Substitutions in a nanobody against a Nocardia DUF6980 protein

The target was a DUF6980 family protein from Nocardia cyriacigeorgica: MSKLPHGCEDMSVAVTSEDFPIEYDKQFREYGLRILDGGSSILTISFCPFCGAPLPESKRDAWFDALDALGLEPGDPDIPDDMLTDAWWAGEESGPA

The starting nanobody, numbered sequentially along its chain, was: QVQLQESGGGLVQAGGSLRLSCVASGRTLSRALTVWFRQAPGKERKFVAAILFDSTNYAESVKGRFTISRDNAKNTVHLQMNSLKPEDTAVYYCHSEFPSDNSDYWGKGTQVTVSS

Backbone model:
Amino acid sequence: MSKLPHGCEDMSVAVTSEDFPIEYDKQFREYGLRILDGGSSILTISFCPFCGAPLPESKRDAWFDALDALGLEPGDPDIPDDMLTDAWWAGEESGPA
Amino acid sequence: QVQLQESGGGLVQAGGSLRLSCVASGRTLSRALTVWFRQAPGKERKFVAAILFDSTNYAESVKGRFTISRDNAKNTVHLQMNSLKPEDTAVYYCHSEFPSDNSDYWGKGTQVTVSS
Repeated sequence: MSKLPHGCEDMSVAVTSEDFPIEYDKQFREYGLRILDGGSSILTISFCPFCGAPLPESKRDAWFDALDALGLEPGDPDIPDDMLTDAWWAGEESGPA
Repeated sequence: QVQLQESGGGLVQAGGSLRLSCVASGRTLSRALTVWFRQAPGKERKFVAAILFDSTNYAESVKGRFTISRDNAKNTVHLQMNSLKPEDTAVYYCHSEFPSDNSDYWGKGTQVTVSS
């Protein structure tokens, strides 16, 4: 399991529980509520409902900006594999010496 | 403190080649979206080429003549410009965007002048 960007244990349990309509989208670093309208719609949330802390900022805008720069459309098979996971935003550990 | 520094510009005759470099300090370019733009006098800044990981893209006007690449060991992105034309004359800018914290940086630009 990938590390979660928010360290609240109640949130961690909730996003792995099928009984809670709370999801974590690692590609965009978004927490959201599933809309129970028969579809797959998600309402992104900005604060943790368990501890009240602000959640990390979404990466969605940066992701689409990168696709535009690369001349790619959503769903394009040429999208880098790292952009389909959290690797494209979470992989920066240290710079050059 | 993050800085981008372009180099490699100059005066070259049409049909010639130049290799531009964008060296980053303070952060690694290995996971950054790095884009070359160019701006001719009195014109809007225009996209030239982009690189993210192993994926690249080019403006139609430079496709086949320019190649963008990244040297992670030197923390440098290059723009190899071949078969240069007078319409390639511009100040070339390097721009890098860092997804980890949504920051972005511009270099100060390097002048490329292609004489006929």

All structures and all effects on binding were computed, not measured.

With Leu33→Glu in CDR1, the binder was predicted to hold the target far less avidly than the starting design did. Leucine had rested against target Ala66 and Ala69, whereas the glutamate design had no reliable pose. These small helical side chains offer a carboxylate nothing to pair with, so burying the charge was probably costly.

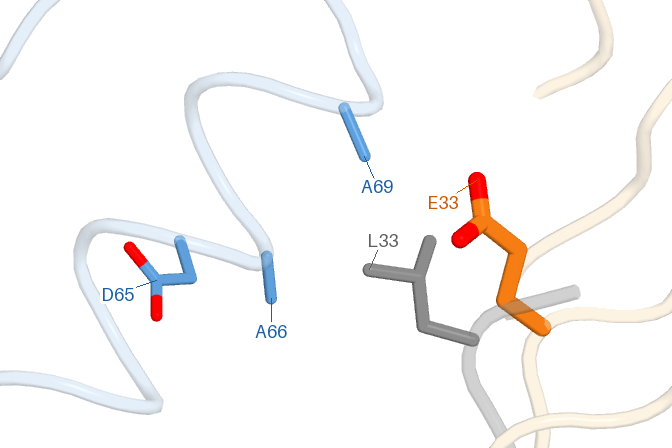
Leu33→Glu near target Asp65, Ala66 and Ala69, with the old side chain gray, the new one orange and target residues blue. Dashes in these pictures mark polar contacts in a single prediction; some don't hold up in repeat predictions, and the text doesn't count them.

For Phe98→Gln in CDR3, the computed verdict was an impaired binder. Phenylalanine had only grazed target Glu92, yet the new complex could not be modelled with confidence. So faint a contact did not explain the loss, although the ring may have supported the loop's shape.

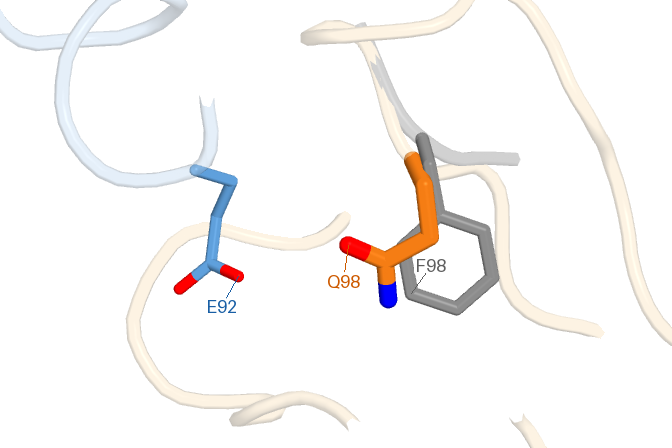
Phe98→Gln beside target Glu92.

The predicted affinity of the Leu33→Met design sank below that of the best design so far, still the starting one. Leucine's packing on target Ala66 and Ala69 gave way to an uncertain pose. Methionine is also nonpolar, but longer and more flexible, which suggested that shape mattered here as well as hydrophobicity.

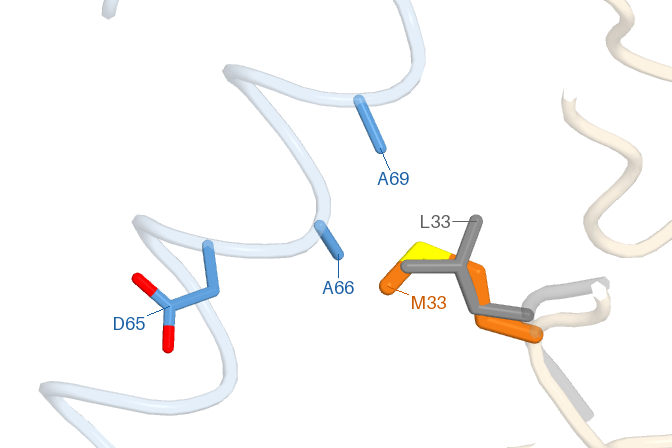
Leu33→Met near target Asp65, Ala66 and Ala69.

The computed outcome of Ala32→Ser/Pro99→Leu was positive for binding, and this became the best design so far. Position 32 in CDR1 made no stable target contact before or after. In CDR3, Leu99 kept proline's backbone hydrogen bond to target Lys59 and its packing on Trp88, but lost Trp89, while binder Leu52 lost target Met83. The contacts did not account for the gain, and neither substitution could be credited alone.

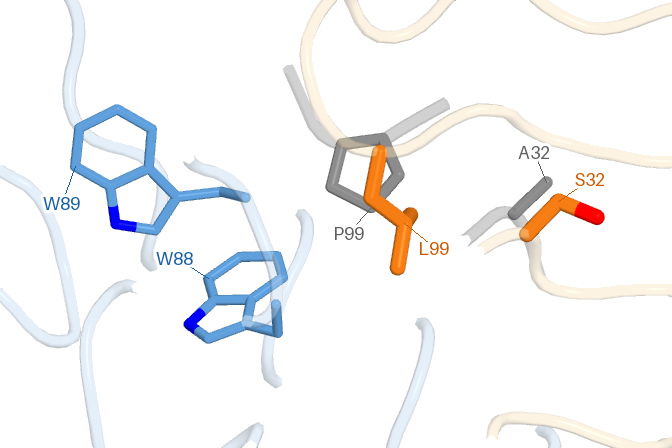
Ala32→Ser/Pro99→Leu, shown with target Trp88 and Trp89.

When Ser55→Phe in CDR2 was compared with this new best, its predicted binding was judged far worse. Serine had sat against target Leu70 and Pro80, and no dependable pose emerged with phenylalanine. Those nonpolar neighbours might seem to welcome a ring, but there was probably too little room.

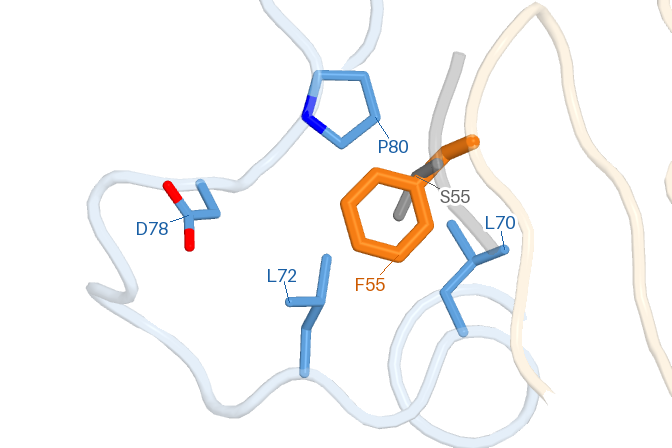
Ser55→Phe among target Leu70, Leu72, Asp78 and Pro80.

Swapping in Leu33→Val/Phe53→Leu was expected to leave a much weaker binder. Leu33 had covered target Ala66 and Ala69, while Phe53 in CDR2 had lain against Pro80, Asp82 and Trp88. The new design could not be placed reliably. Shrinking both side chains may have loosened the packing, though the share of each was unknown.

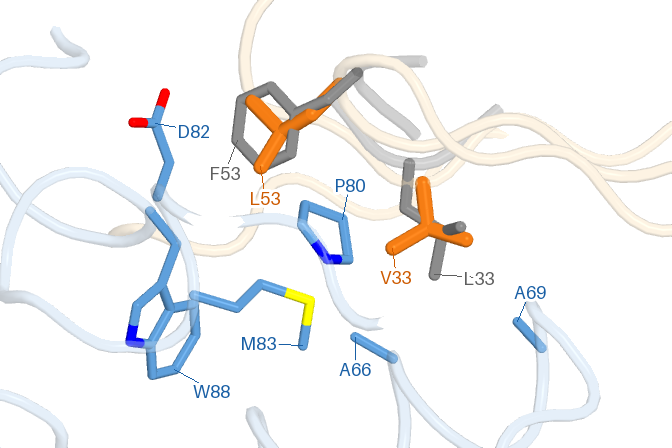
Leu33→Val/Phe53→Leu with target Ala66, Ala69, Pro80, Asp82, Met83 and Trp88.

With Leu33→Tyr, the modelled binder gripped the target far less avidly. Once again, a credible pose disappeared along with leucine's contacts to target Ala66 and Ala69. Alanines leave a helix surface shallow, and a bulky ring probably could not settle into the space that leucine filled.

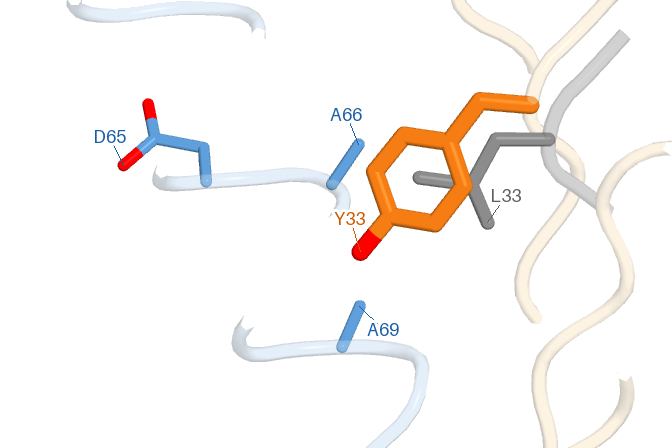
Leu33→Tyr near target Asp65, Ala66 and Ala69.

The verdict on Asn57→Tyr in CDR2 was a predicted impairment. Asparagine had hydrogen-bonded to the backbone of target Ala69 and packed on Leu70. Tyrosine kept Leu70, reached Leu72 and bonded to the backbone of Asp78 instead. Its neighbours shifted too: binder Leu33 and Ala50 lost target Ala69, Leu33 picked up Leu70, and binder Leu52 traded Leu70 for Pro80 and Met83. The new contacts apparently did not repay the lost hold on Ala69.

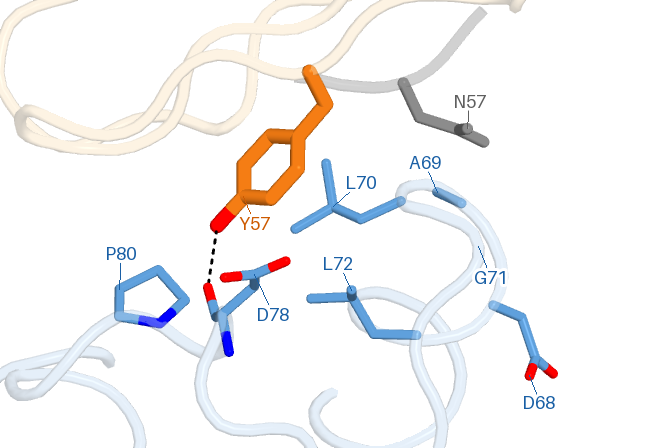
Asn57→Tyr with target Asp68, Ala69, Leu70, Gly71, Leu72, Asp78 and Pro80.

With Leu99→Val/Ser100→Ala in CDR3, computed affinity fell below that of the best design so far. Valine kept the backbone bond to target Lys59 and the contact with Trp88, adding packing on Lys59, Ala62 and Trp89. Ser100 had merely brushed Lys59 and Trp89, whereas alanine made a backbone hydrogen bond to Lys59. These richer contacts left the decline unexplained, and it could not be assigned to either substitution.

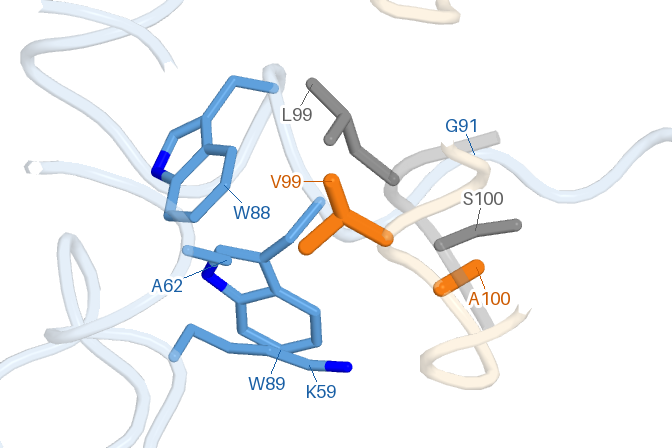
Leu99→Val/Ser100→Ala with target Lys59, Ala62, Trp88, Trp89 and Gly91.

Thr28→Ser/Leu52→Tyr gave a computed outcome that was strongly negative for binding. Thr28 in CDR1 had touched target Glu93, and Leu52 in CDR2 had packed on Leu70. No trustworthy pose remained. Crowding by tyrosine was a plausible cause, but the loss of threonine's methyl group could also have contributed.

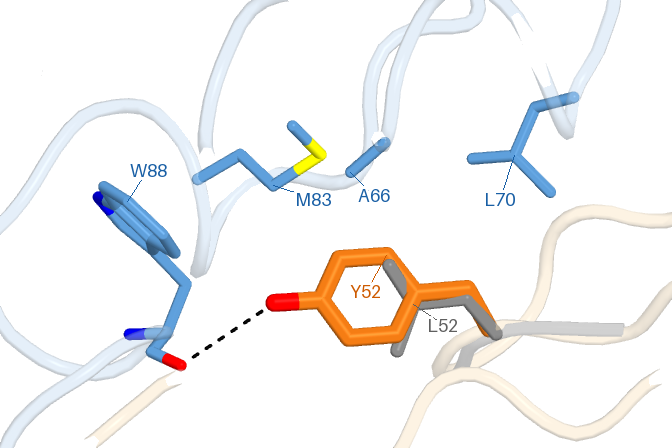
Leu52→Tyr among target Ala66, Leu70, Met83 and Trp88.

Arg27→Met in CDR1 was judged worse in predicted binding. Neither side chain kept a persistent target contact, so direct interactions did not explain the result. Arginine had formed a salt bridge with target Glu92 in the starting model, however, and its positive charge may still have helped near this acidic stretch.

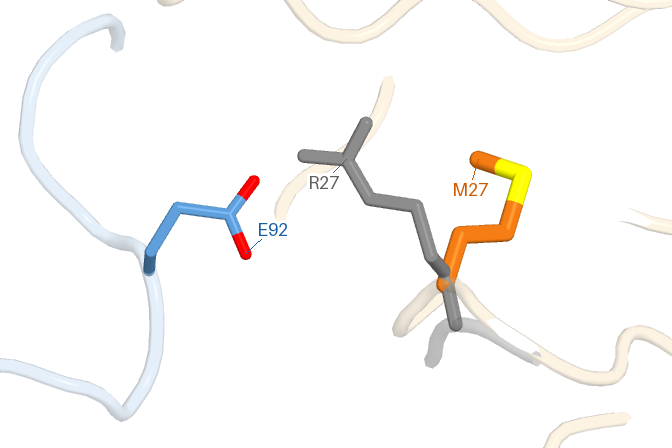
Arg27→Met near target Glu92.

Introducing Leu33→Ile/Leu52→Asp was expected to make the binder far weaker. The leucines had packed on target Ala66 and Ala69 and on Leu70, respectively, and the design had no convincing pose without them. Isoleucine branches closer to the backbone, and aspartate brings charge to a nonpolar patch. Either could have spoiled the fit.

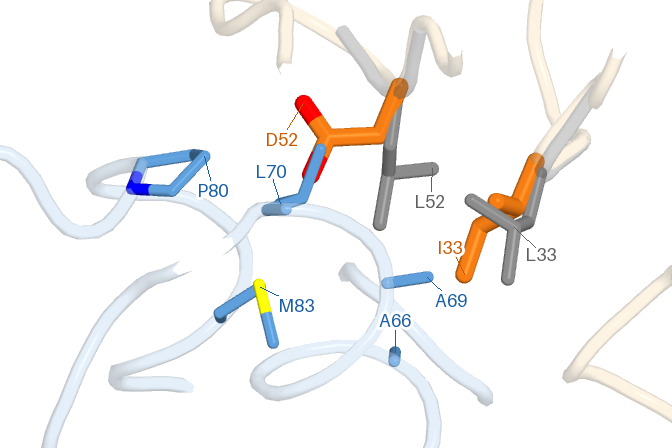
Leu33→Ile/Leu52→Asp laid onto the earlier design's pose, with target Ala66, Ala69, Leu70, Pro80 and Met83.

With Gly26→Val in CDR1, the binder was predicted to hold the target about as well as before. Glycine had no lasting contact, and valine only skimmed target Gly95 and Pro96, near the end of the chain. Binder Ser100 gained a hydrogen bond to target Glu92, without evident benefit. The substitution was not kept.

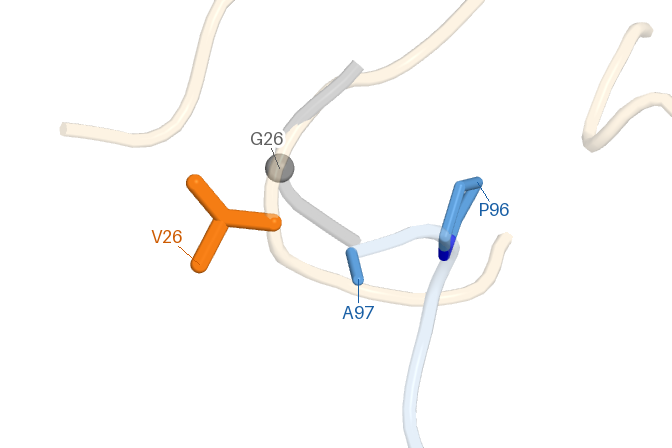
Gly26→Val near target Pro96 and Ala97.

For Arg31→Trp in CDR1, the computed verdict was an improved binder, which became the best design so far. Arginine had hydrogen-bonded to the backbone of target Ala87, whereas tryptophan lay against Gly91 and Glu92. Binder Phe53 gained target Met83 and binder Ser100 bonded to Glu92, while binder Ala50 lost target Ala69. Glycine leaves the backbone exposed, and a broad, flat ring probably covered that surface well.

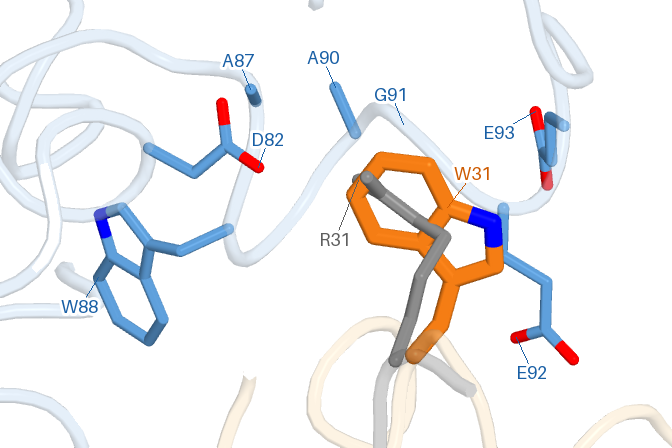
Arg31→Trp with target Asp82, Ala87, Trp88, Ala90, Gly91, Glu92 and Glu93.

The predicted affinity of the Leu99→Phe design rose above that of the best design so far, and it was carried forward. Phenylalanine preserved the backbone bond to target Lys59 and the packing on Trp88, and added Ala62, Ala66 and Trp89. The ring appeared to fill the space between the alanines and the tryptophans, reaching Ala66 as proline, leucine and valine had not.

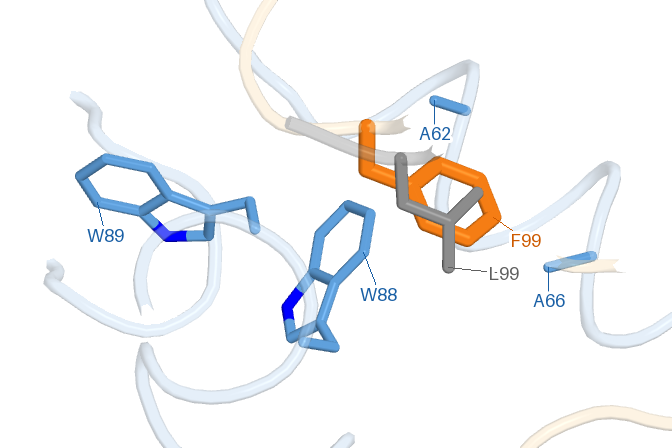
Leu99→Phe among target Ala62, Ala66, Trp88 and Trp89.

The computed outcome of Asp54→Thr in CDR2 was essentially flat for binding, and aspartate was retained. It had made no regular target contact, and threonine only just reached target Pro80. This position seemed too peripheral for the loss of its charge to matter much.

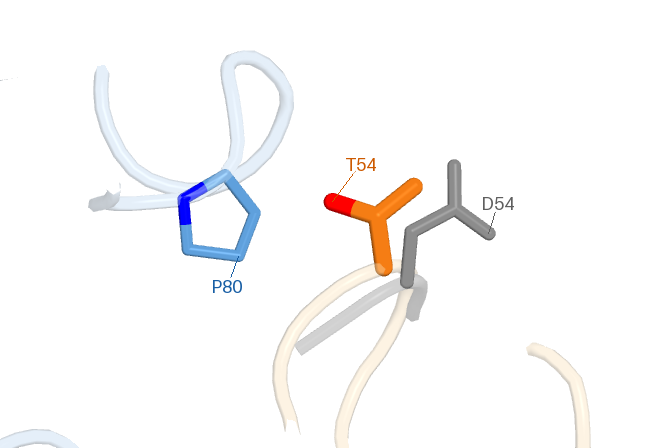
Asp54→Thr beside target Pro80.

Set against the best design so far, Asn57→Met/Ser100→Ile was judged far worse in modelled binding, and its pose was uncertain. Asn57 had bonded to the backbone of target Ala69 and packed on Leu70, while Ser100 had bonded to Glu92 and, through its own backbone, to Lys59. Neither new side chain is a good hydrogen-bond partner, which may explain the loss, though their effects were not separated.

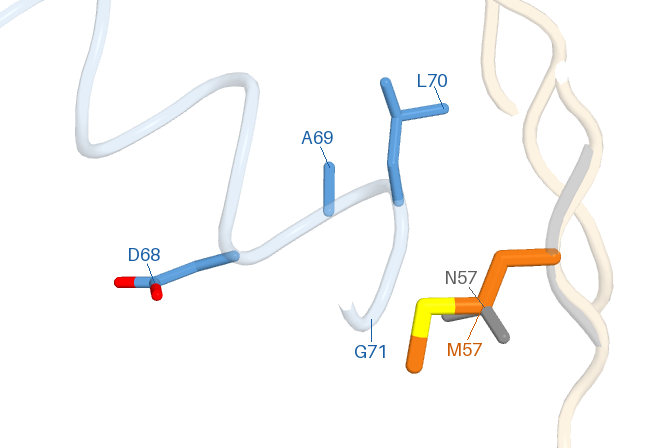
Asn57→Met laid onto the earlier design's pose, with target Asp68, Ala69, Leu70 and Gly71.

The best design overall carried Arg31→Trp/Ala32→Ser/Pro99→Phe. It had a confidently modelled interface and was predicted to bind far better than the starting nanobody.

Its sequence was: QVQLQESGGGLVQAGGSLRLSCVASGRTLSWSLTVWFRQAPGKERKFVAAILFDSTNYAESVKGRFTISRDNAKNTVHLQMNSLKPEDTAVYYCHSEFFSDNSDYWGKGTQVTVSS

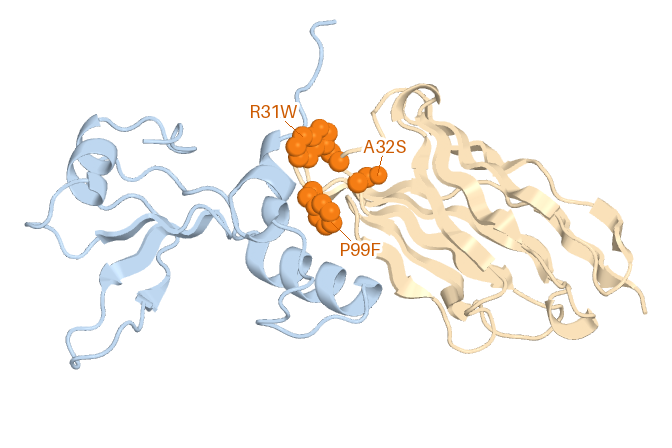
The whole final complex, with the target pale blue, the binder pale orange and side chains that differ from the start as orange spheres.

The predictions favored a closely fitted nonpolar core with large aromatic side chains at particular sites. Binder Trp31 covered target Ala87, Gly91 and Glu92, binder Phe99 spanned Ala62, Ala66, Trp88 and Trp89, and binder Phe53 met Pro80, Asp82, Met83 and Trp88. Around target Ala66, Ala69 and Leu70, they favored the original Leu33 and Leu52, flanked by the small Ala50 and Ser55. Every design that replaced either leucine fared worse, although Leu52 was never changed alone.

Polar contacts completed the modelled interface. Binder Asn57 bonded to the backbone of target Ala69, binder Arg27 and Ser100 engaged target Glu92, and binder Asn102 joined the backbones of residues 99 and 100 in holding target Lys59. The predictions argued for keeping these, along with binder Phe98, and for avoiding charge on the nonpolar patch or rings at binder positions 33, 55 and 57. Added bulk appeared to pay only where the target had room for it.